# Residue replacements in a minibinder against bacterial methylenetetrahydrofolate reductase

The starting design was a 67-residue minibinder that sat edge to edge with a strand of its target, the bacterial folate enzyme methylenetetrahydrofolate reductase. All structures and outcomes here come from computation, and no affinity was measured.

Target sequence: MDFVRKVDGEVKVLAGIVPVVSARMAEYMNENVPGIFVPQDIIDEMKGVPKGKRVKKGIEVAARIIRKIKEEKICDGVHIMFIGREERIPEILEAAELL

Starting design: NSGYAIWDFERESAVVLFQSEDRDVAERFLEALRRLAEARGAPGFEAELDEGGRVRAYLESRRLPPQ

Folding the sequences together gives this model.
């Protein structure tokens, strides 16, 4: 999902990134949060993850999506919102190879 | 806690905002960003932590296009 934001008097299109940390979270967001779509293959990928490893897997999946968006030039940037785990945002920046 | 990061692919830079009612959490967040920037040799890193536990940071990547 794209997000439009003005930066320095220019309009930039940002992809909103909300990492999911479980299949249940992804299903909830698809059903209850307008404007959010988590593809089924990502939901299925999260279903195979042991309980203690889900947050790290969610970070890795989000990082993969960000790298794809940058490589394919789909958007001008990303807006990363790690709901409930905001202190782990630096791990996403690192995993996505943005720094 | 609350926060987000906006990364600009053209500028290869981020603005990061974070806030916590626990100042120690906010300090650890700022240190995590600083350590990452230092480990990656980021040419620009500026950050502030205020009395209310709000962190505002700006980071630049070494991946800027060559001129």
């Amino acid at each position: 999902m794209d997000f439009v934001r003005k930066v320095d008097g220019e309009v930039k299109v940002l992809a909103g990134i909300v990492p999911v940390v479980s299949a249940r979270m992804a299903e909830y967001m698809n059903e209850n949060v307008p404007g959010i779509f988590v593809p089924q293959d990502i939901i299925d990928e999260m279903k195979g993850v042991p309980k203690g490893k889900r947050v790290k897997k969610g970070i890795e999946v989000a990082a993969r999506i960000i790298r794809k968006i940058k490589e394919e030039k789909i958007c001008d940037g990303v807006h990363i919102m790690f709901i409930g785990r905001e202190e782990r945002i630096p791990e996403i920046l690192e995993a996505a190879e943005l720094l | 806690n609350s926060g987000y990061a906006i990364w600009d692919f053209e500028r290869e830079s981020a603005v990061v905002l974070f806030q916590s009612e626990d100042r120690d959490v906010a300090e650890r967040f700022l240190e995590a960003l600083r350590r990452l920037a230092e480990a990656r040799g980021a040419p620009g890193f500026e950050a502030e932590l205020d009395e209310g536990g709000r962190v505002r940071a700006y980071l630049e990547s070494r991946r800027l296009p060559p001129q």

The binder's first strand and the loop after it ran along the target, with backbone hydrogen bonds from A5, W7 and F9 to target I80, V78 and D76, respectively. Binder F9 also nestled among target I69, K70, G77, V78 and L98. The binder's helix lay across target E87, P90, E94 and the terminal L99. Salt bridges joined binder D8, E12 and R40 to target K12, K70 and E94, respectively.

Each mutant was built on and compared with the best design so far, and its replacements were carried forward only if the calculation favored it.

## I6->D + W7->Y + E12->R + R40->F

This mutant was predicted to impair binding. On the binder's first strand, D6 added a salt bridge to target R5 and a hydrogen bond to H79, while Y7 exchanged contact with target L99 for a hydrogen bond to the L98 backbone. However, R12 on the second strand and F40 on the helix gave up the salt bridges to target K70 and E94. Those losses may have outweighed the gains, though no replacement could be blamed individually.

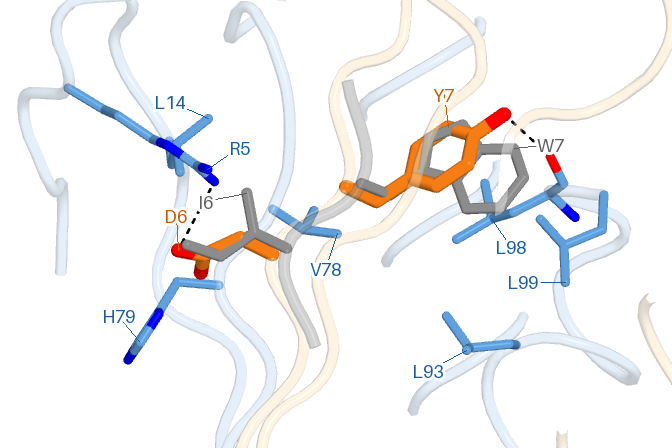
W7->Y and I6->D near target R5, H79 and L98, with old side chains in gray, new ones in orange and target residues in blue. The close-ups each come from a single predicted structure, whose polar contacts are dashed; the discussion ignores those that don't recur across predictions.

## F9->H + F18->M + R40->E + L59->N

The calculation strongly disfavored this combination and found no reliable pose for it. Previously, binder F9 had lain against target I69 and L98, F18 against E86 and E87, and L59 against L99. Making positions 9 and 59 more polar could have weakened that packing, and E40 put an acid where arginine had paired with target E94.

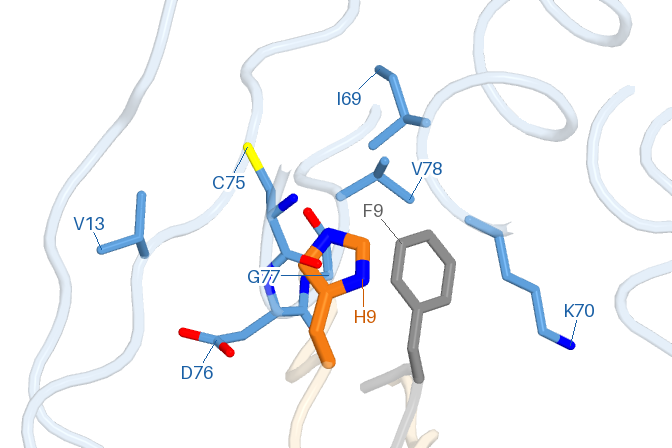
F9->H laid onto the earlier design's pose, near target I69, K70 and V78.

## P43->V

P43->V was predicted to improve binding, and this mutant became the best design so far. Neither residue, on the binder's third strand, made steady contact with the target, so the contacts did not explain the gain. Valine generally suits a strand better than proline and may have helped the fold.

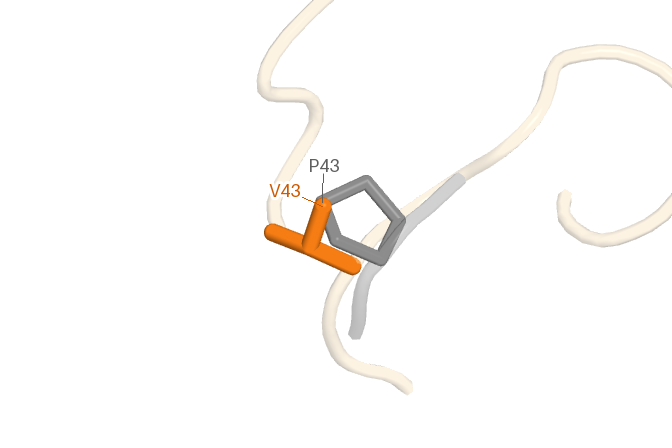
P43->V, with no target residue close enough to be drawn.

## W7->Y

On its own, W7->Y was predicted to be harmless but offered no advantage. The tyrosine kept the first strand's backbone bond to target V78 and its packing against L98, although it no longer reached L99. The smaller ring apparently sufficed. Binder E12 also lost its salt bridge to target K70, without evident cost.

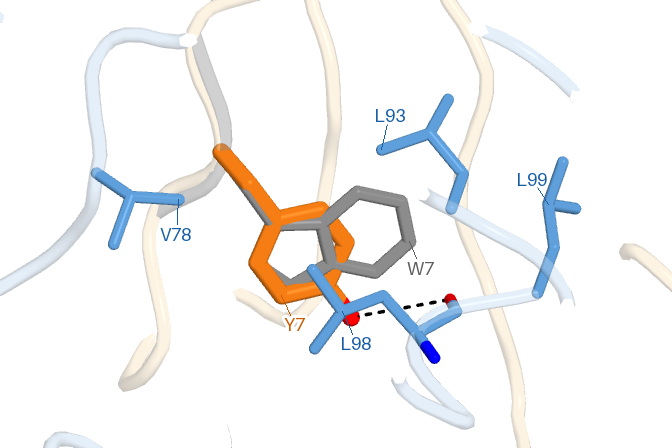
W7->Y beside target V78, L93, L98 and L99.

## F9->E

F9->E was predicted to impair binding severely. Of the broad patch covered by this loop phenylalanine, glutamate kept only target K70, adding a salt bridge to K73. The binder shifted, and its backbone bonds to target D76, V78 and I80 disappeared. A charged group evidently could not substitute for a ring that seemed to hold the strand pairing in place.

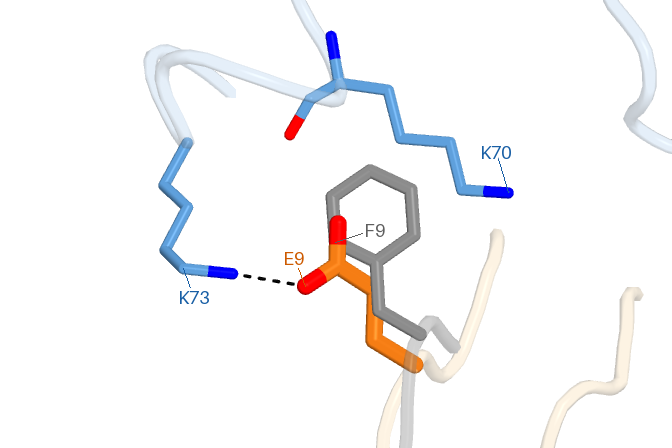
F9->E near target K70 and K73, with the old binder laid onto the new pose.

## D8->Q

The calculation disfavored D8->Q. At the end of the binder's first strand, aspartate had rested against target K12 and formed a salt bridge with it. Neutral glutamine only brushed target V7, D76 and G77, which suggested that the charge pair mattered.

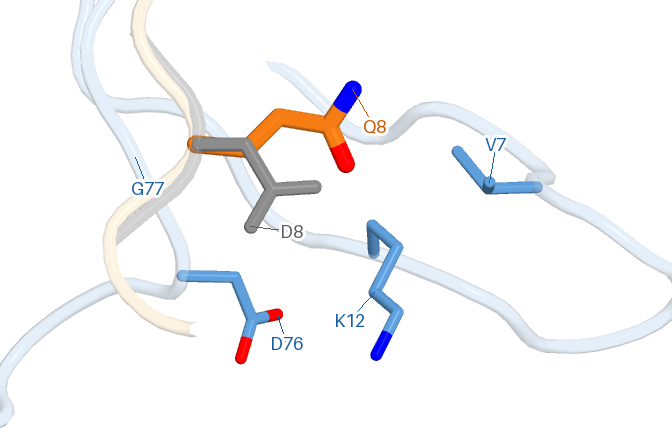
D8->Q among target V7, K12, D76 and G77.

## I6->D + W7->Y + A39->K + R40->H

Together, these replacements left predicted binding about the same. Binder D6 and Y7 made new hydrogen bonds to target H79 and the L98 backbone. On the helix, H40 hydrogen-bonded to target E94, and K39, at a position previously out of contact, took over the salt bridge. These gains may have been offset by lost packing from binder L36 and L59.

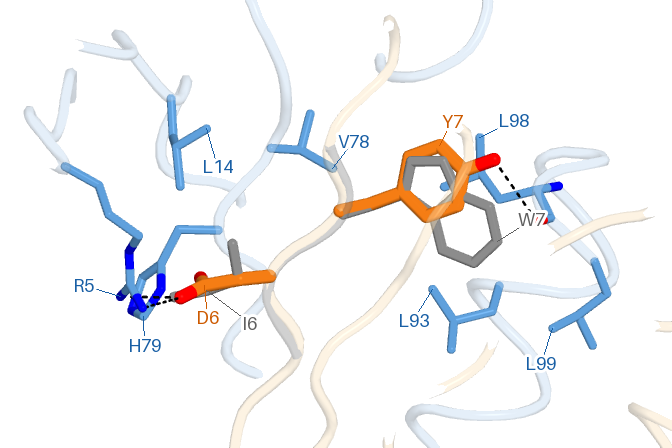
W7->Y and I6->D near target L14, V78, H79 and L98.

## N1->S

N1->S was predicted to be helpful and was carried forward. Asparagine at the binder's N-terminus had only grazed target E86 and E87, whereas serine formed a hydrogen bond to E86. That bond plausibly secured the end of the chain leading into the paired strand.

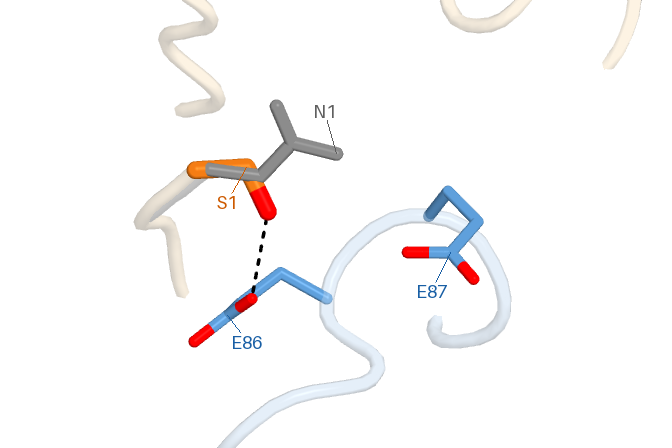
N1->S beside target E86 and E87.

## S1->T + A5->M + R11->K + A37->L

This set was predicted to be very harmful. Binder M5 added packing against target I80 and L93, and L37 on the helix reached L99. Meanwhile, T1 touched target E86 without hydrogen-bonding to it, and K11 in the loop lost arginine's salt bridge to target D8. The lost polar bonds or extra bulk at the strand pairing could have been responsible, but their effects were not separated.

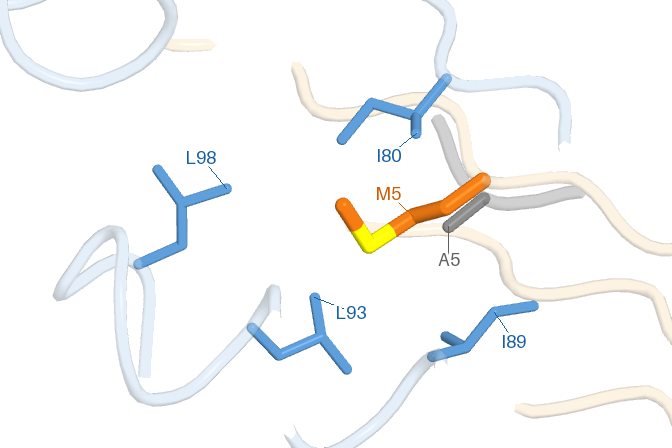
A5->M among target I80, I89, L93 and L98.

## I6->D

I6->D alone was predicted to be neutral. Like isoleucine, aspartate on the binder's first strand lay against target R5, L14 and H79, and it added a salt bridge to R5 and a hydrogen bond to H79. These bonds may have just repaid the cost of drawing a charge out of water.

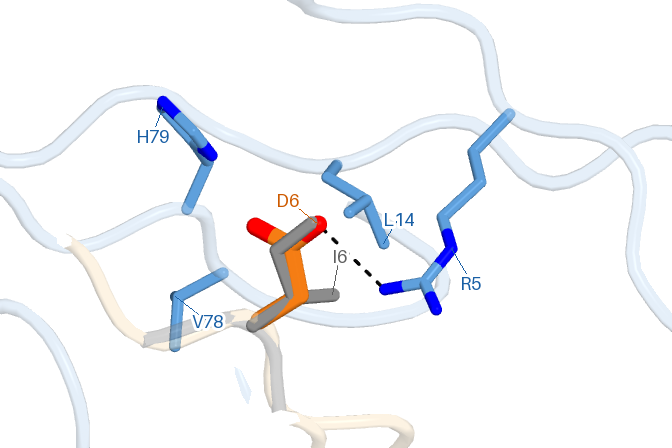
I6->D beside target R5, L14, V78 and H79.

## L64->R

The calculation neither favored nor disfavored L64->R. This position in the binder's tail had no lasting target contact with either side chain, consistent with its tolerance of a new charge.

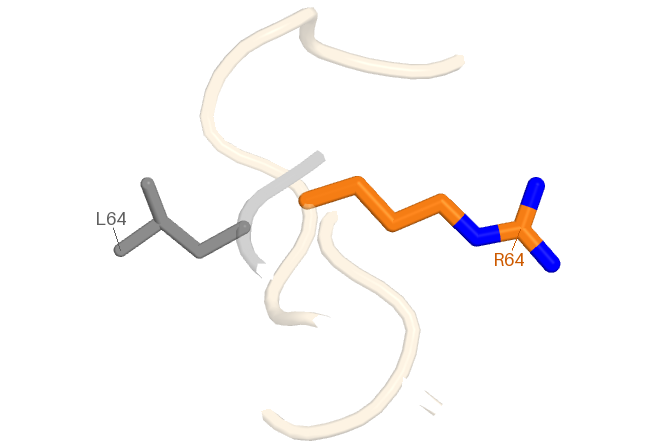
L64->R with the old binder laid onto the new pose and no target residue close enough to be drawn.

## S2->Q

S2->Q made essentially no difference to predicted binding. At the start of the binder's first strand, both serine and the longer glutamine merely skimmed target E86.

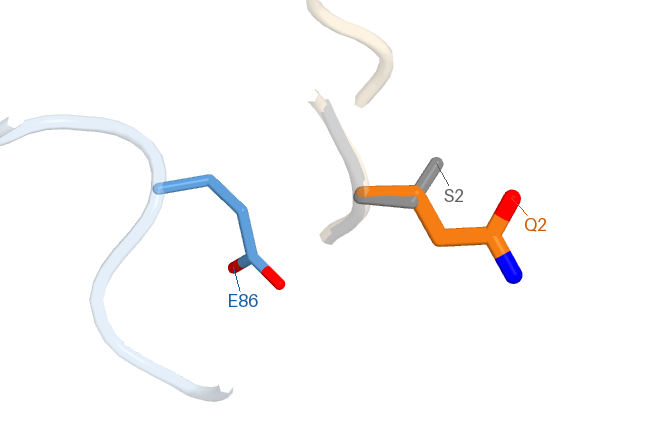
S2->Q near target E86.

## W7->Y + E12->R + R40->Y + A42->L

The calculation favored this mutant, which became the best design so far. Binder Y7 hydrogen-bonded to the backbone of target L98. Y40 replaced the salt bridge to target E94 with a hydrogen bond while still packing against E94 and L99. In the loop after the helix, L42 reached target L99, which alanine had not.

The gain came even though binder R12 placed a like charge near target K70, in place of a salt bridge. Better enclosure of the target's hydrophobic C-terminus was a plausible cause. W7->Y had been neutral by itself, and the other replacements were not isolated.

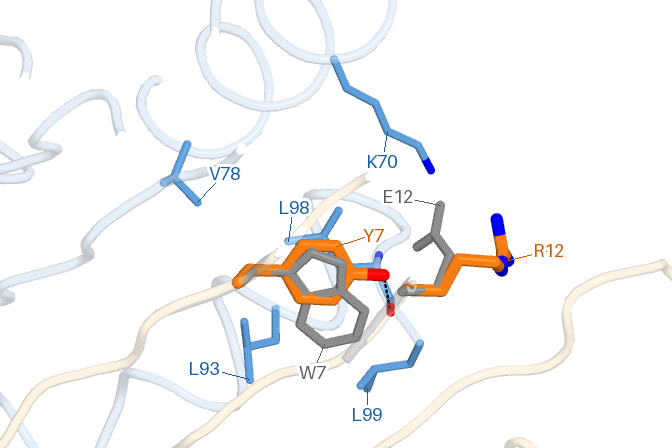
W7->Y and E12->R near target K70, V78, L98 and L99.

## F9->H

As a single replacement, F9->H was predicted to impair binding greatly, and no dependable pose emerged. Binder F9 had packed against a patch that included target I66, I69, V78 and L98. Histidine is aromatic but smaller and more polar, so this site appeared to require a hydrophobic surface as well as a flat shape.

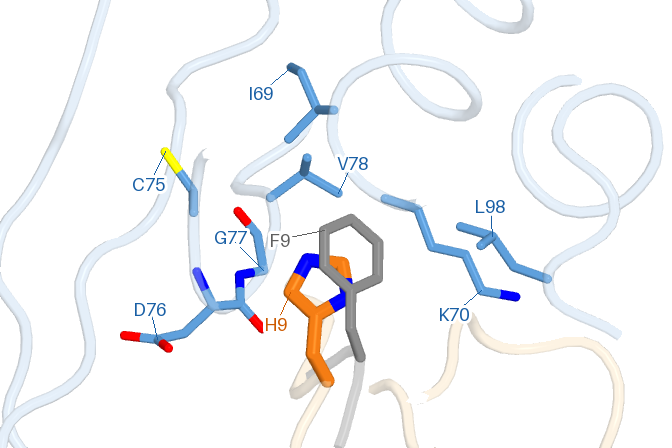
F9->H laid onto the earlier design's pose, near target I69, K70, V78 and L98.

## S2->P + F9->M + F18->G + L36->A

These replacements were strongly disfavored by the calculation. Binder M9 kept the backbone bond to target D76 but lost contact with I66, V78 and L98. G18 on the second strand gave up the packing against target E86 and E87, and A36 on the helix no longer reached L99. P2 still only grazed target E86, while the bond from binder S1 to E86 vanished. The combined loss of packing probably contributed.

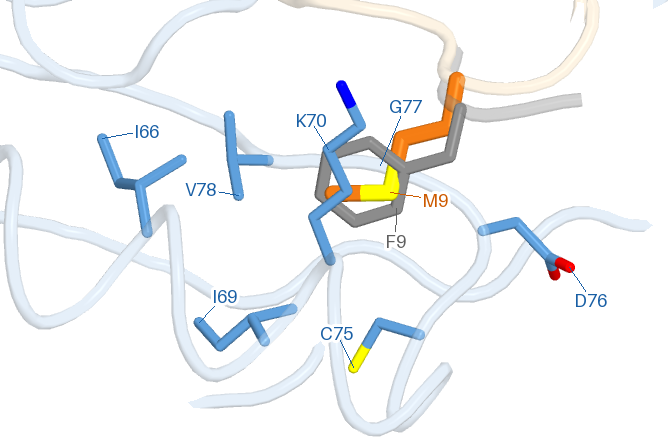
F9->M among target I66, I69, K70, D76 and V78.

## A5->V + I6->Y + D8->E + R11->Q

This combination was predicted to be harmful. Binder V5 gained contact with target I89, while Y6 kept H79 but lost R5. E8 preserved the negative charge yet failed to bridge to target K12, and Q11 lost the salt bridge to target D8. As with D8->Q, loss of the K12 pairing accompanied a poorer prediction, although here other replacements could have shared the blame.

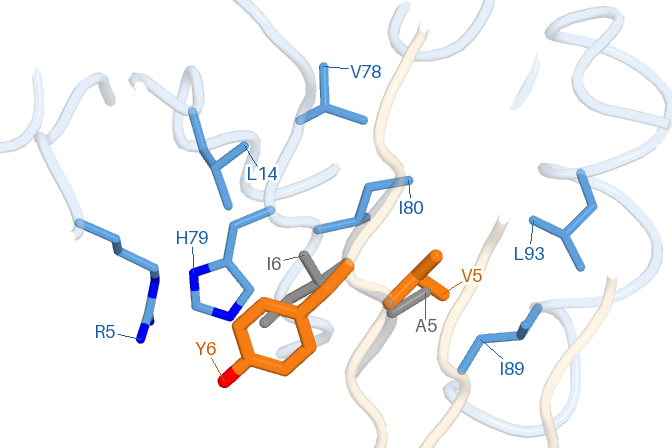
A5->V and I6->Y near target R5, H79, I80 and I89.

## S61->A

S61->A was predicted to be harmless, with no benefit. Both side chains rested against target L99 from a loop near the binder's C-terminus, so the hydroxyl appeared dispensable.

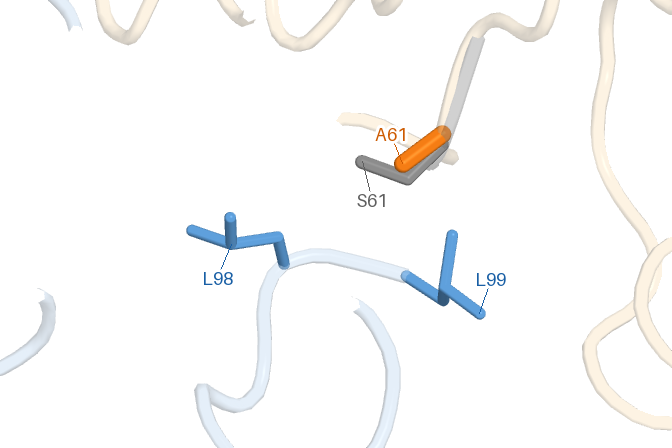
S61->A beside target L98 and L99.

## S2->Y + A5->V + F29->L + L33->V

A large loss of binding was predicted for this mutant. Binder Y2 remained marginal to target E86, and V5 again reached I89. On the helix, L29 kept target P90 but lost E87, and V33 only just reached P90. Shrinking both side chains may have loosened the helix against the target, though the larger residue at position 5 was another possible cause.

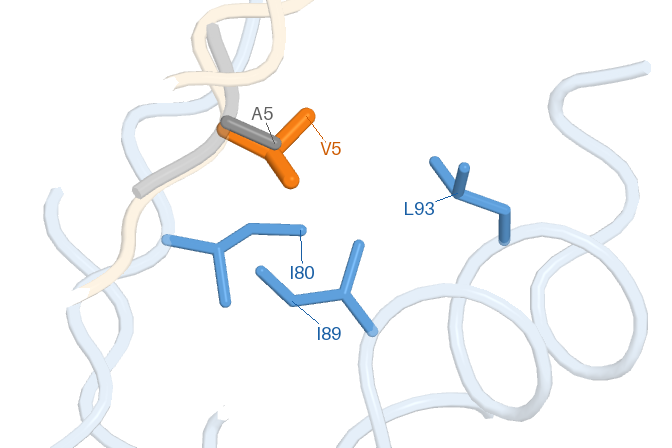
A5->V among target I80, I89 and L93.

## S2->A + R11->N + Y40->F + L42->F

The calculation heavily disfavored this mutant. Binder A2 still scarcely met target E86, and F42 packed against L99 as leucine had. F40 retained its packing but lacked the hydroxyl that had bonded to target E94, while N11 lost the salt bridge to target D8. Either polar loss, or the added bulk at position 42, might have accounted for the result.

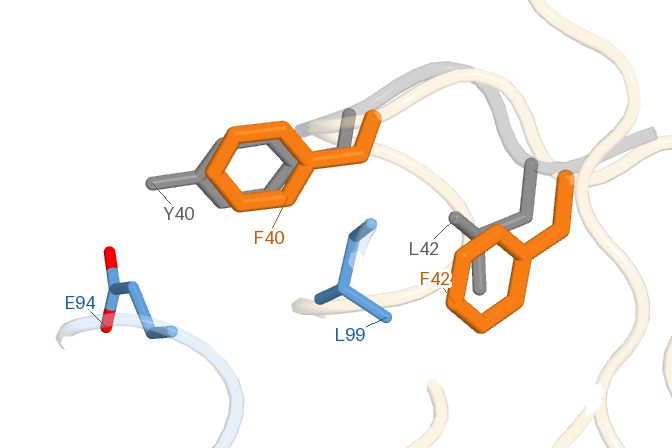
Y40->F and L42->F beside target E94 and L99.

## The final design

The best design overall carried N1->S + W7->Y + E12->R + R40->Y + A42->L + P43->V. It was predicted to bind far better than the starting design, and its interface was modelled with confidence.

Final design: SSGYAIYDFERRSAVVLFQSEDRDVAERFLEALRRLAEAYGLVGFEAELDEGGRVRAYLESRRLPPQ

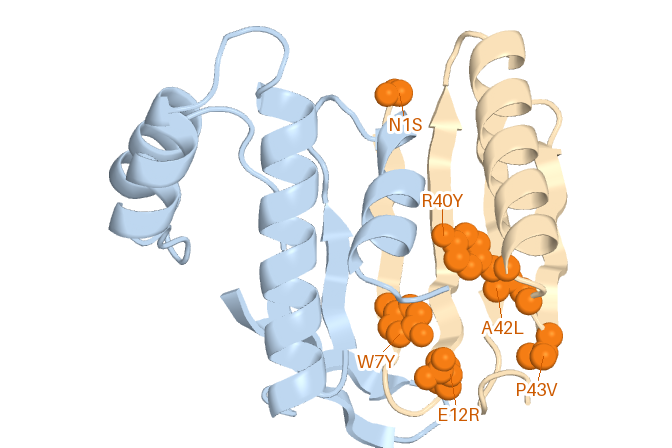
The final complex, with the target in pale blue, the binder in pale orange and side chains that differ from the start as orange spheres.

## What the predictions favored against this target

The predictions favored an edge strand paired through binder positions 5, 7 and 9 with target I80, V78 and D76. The clearest side-chain requirement was phenylalanine at position 9, against target I66, I69, V78 and L98. Polar or charged substitutes were best avoided there. Single replacements also supported aspartate at position 8 for target K12, serine at position 1 for target E86, and valine at position 43, outside the interface. Position 7 accepted tryptophan or tyrosine, and position 6 isoleucine or aspartate.

Evidence from combined replacements was less certain. It favored a hydrogen-bond donor at binder position 40 for target E94, leucines at 36 and 42 around target L99, and arginine at 11 for target D8. It argued against enlarging binder A5 or shrinking F18, F29 and L33, which covered target E86, E87 and P90. Extra contacts alone did not guarantee a better prediction, and the designs that fared best kept the strand pairing, the F9 anchor and the charge pair with target K12 intact.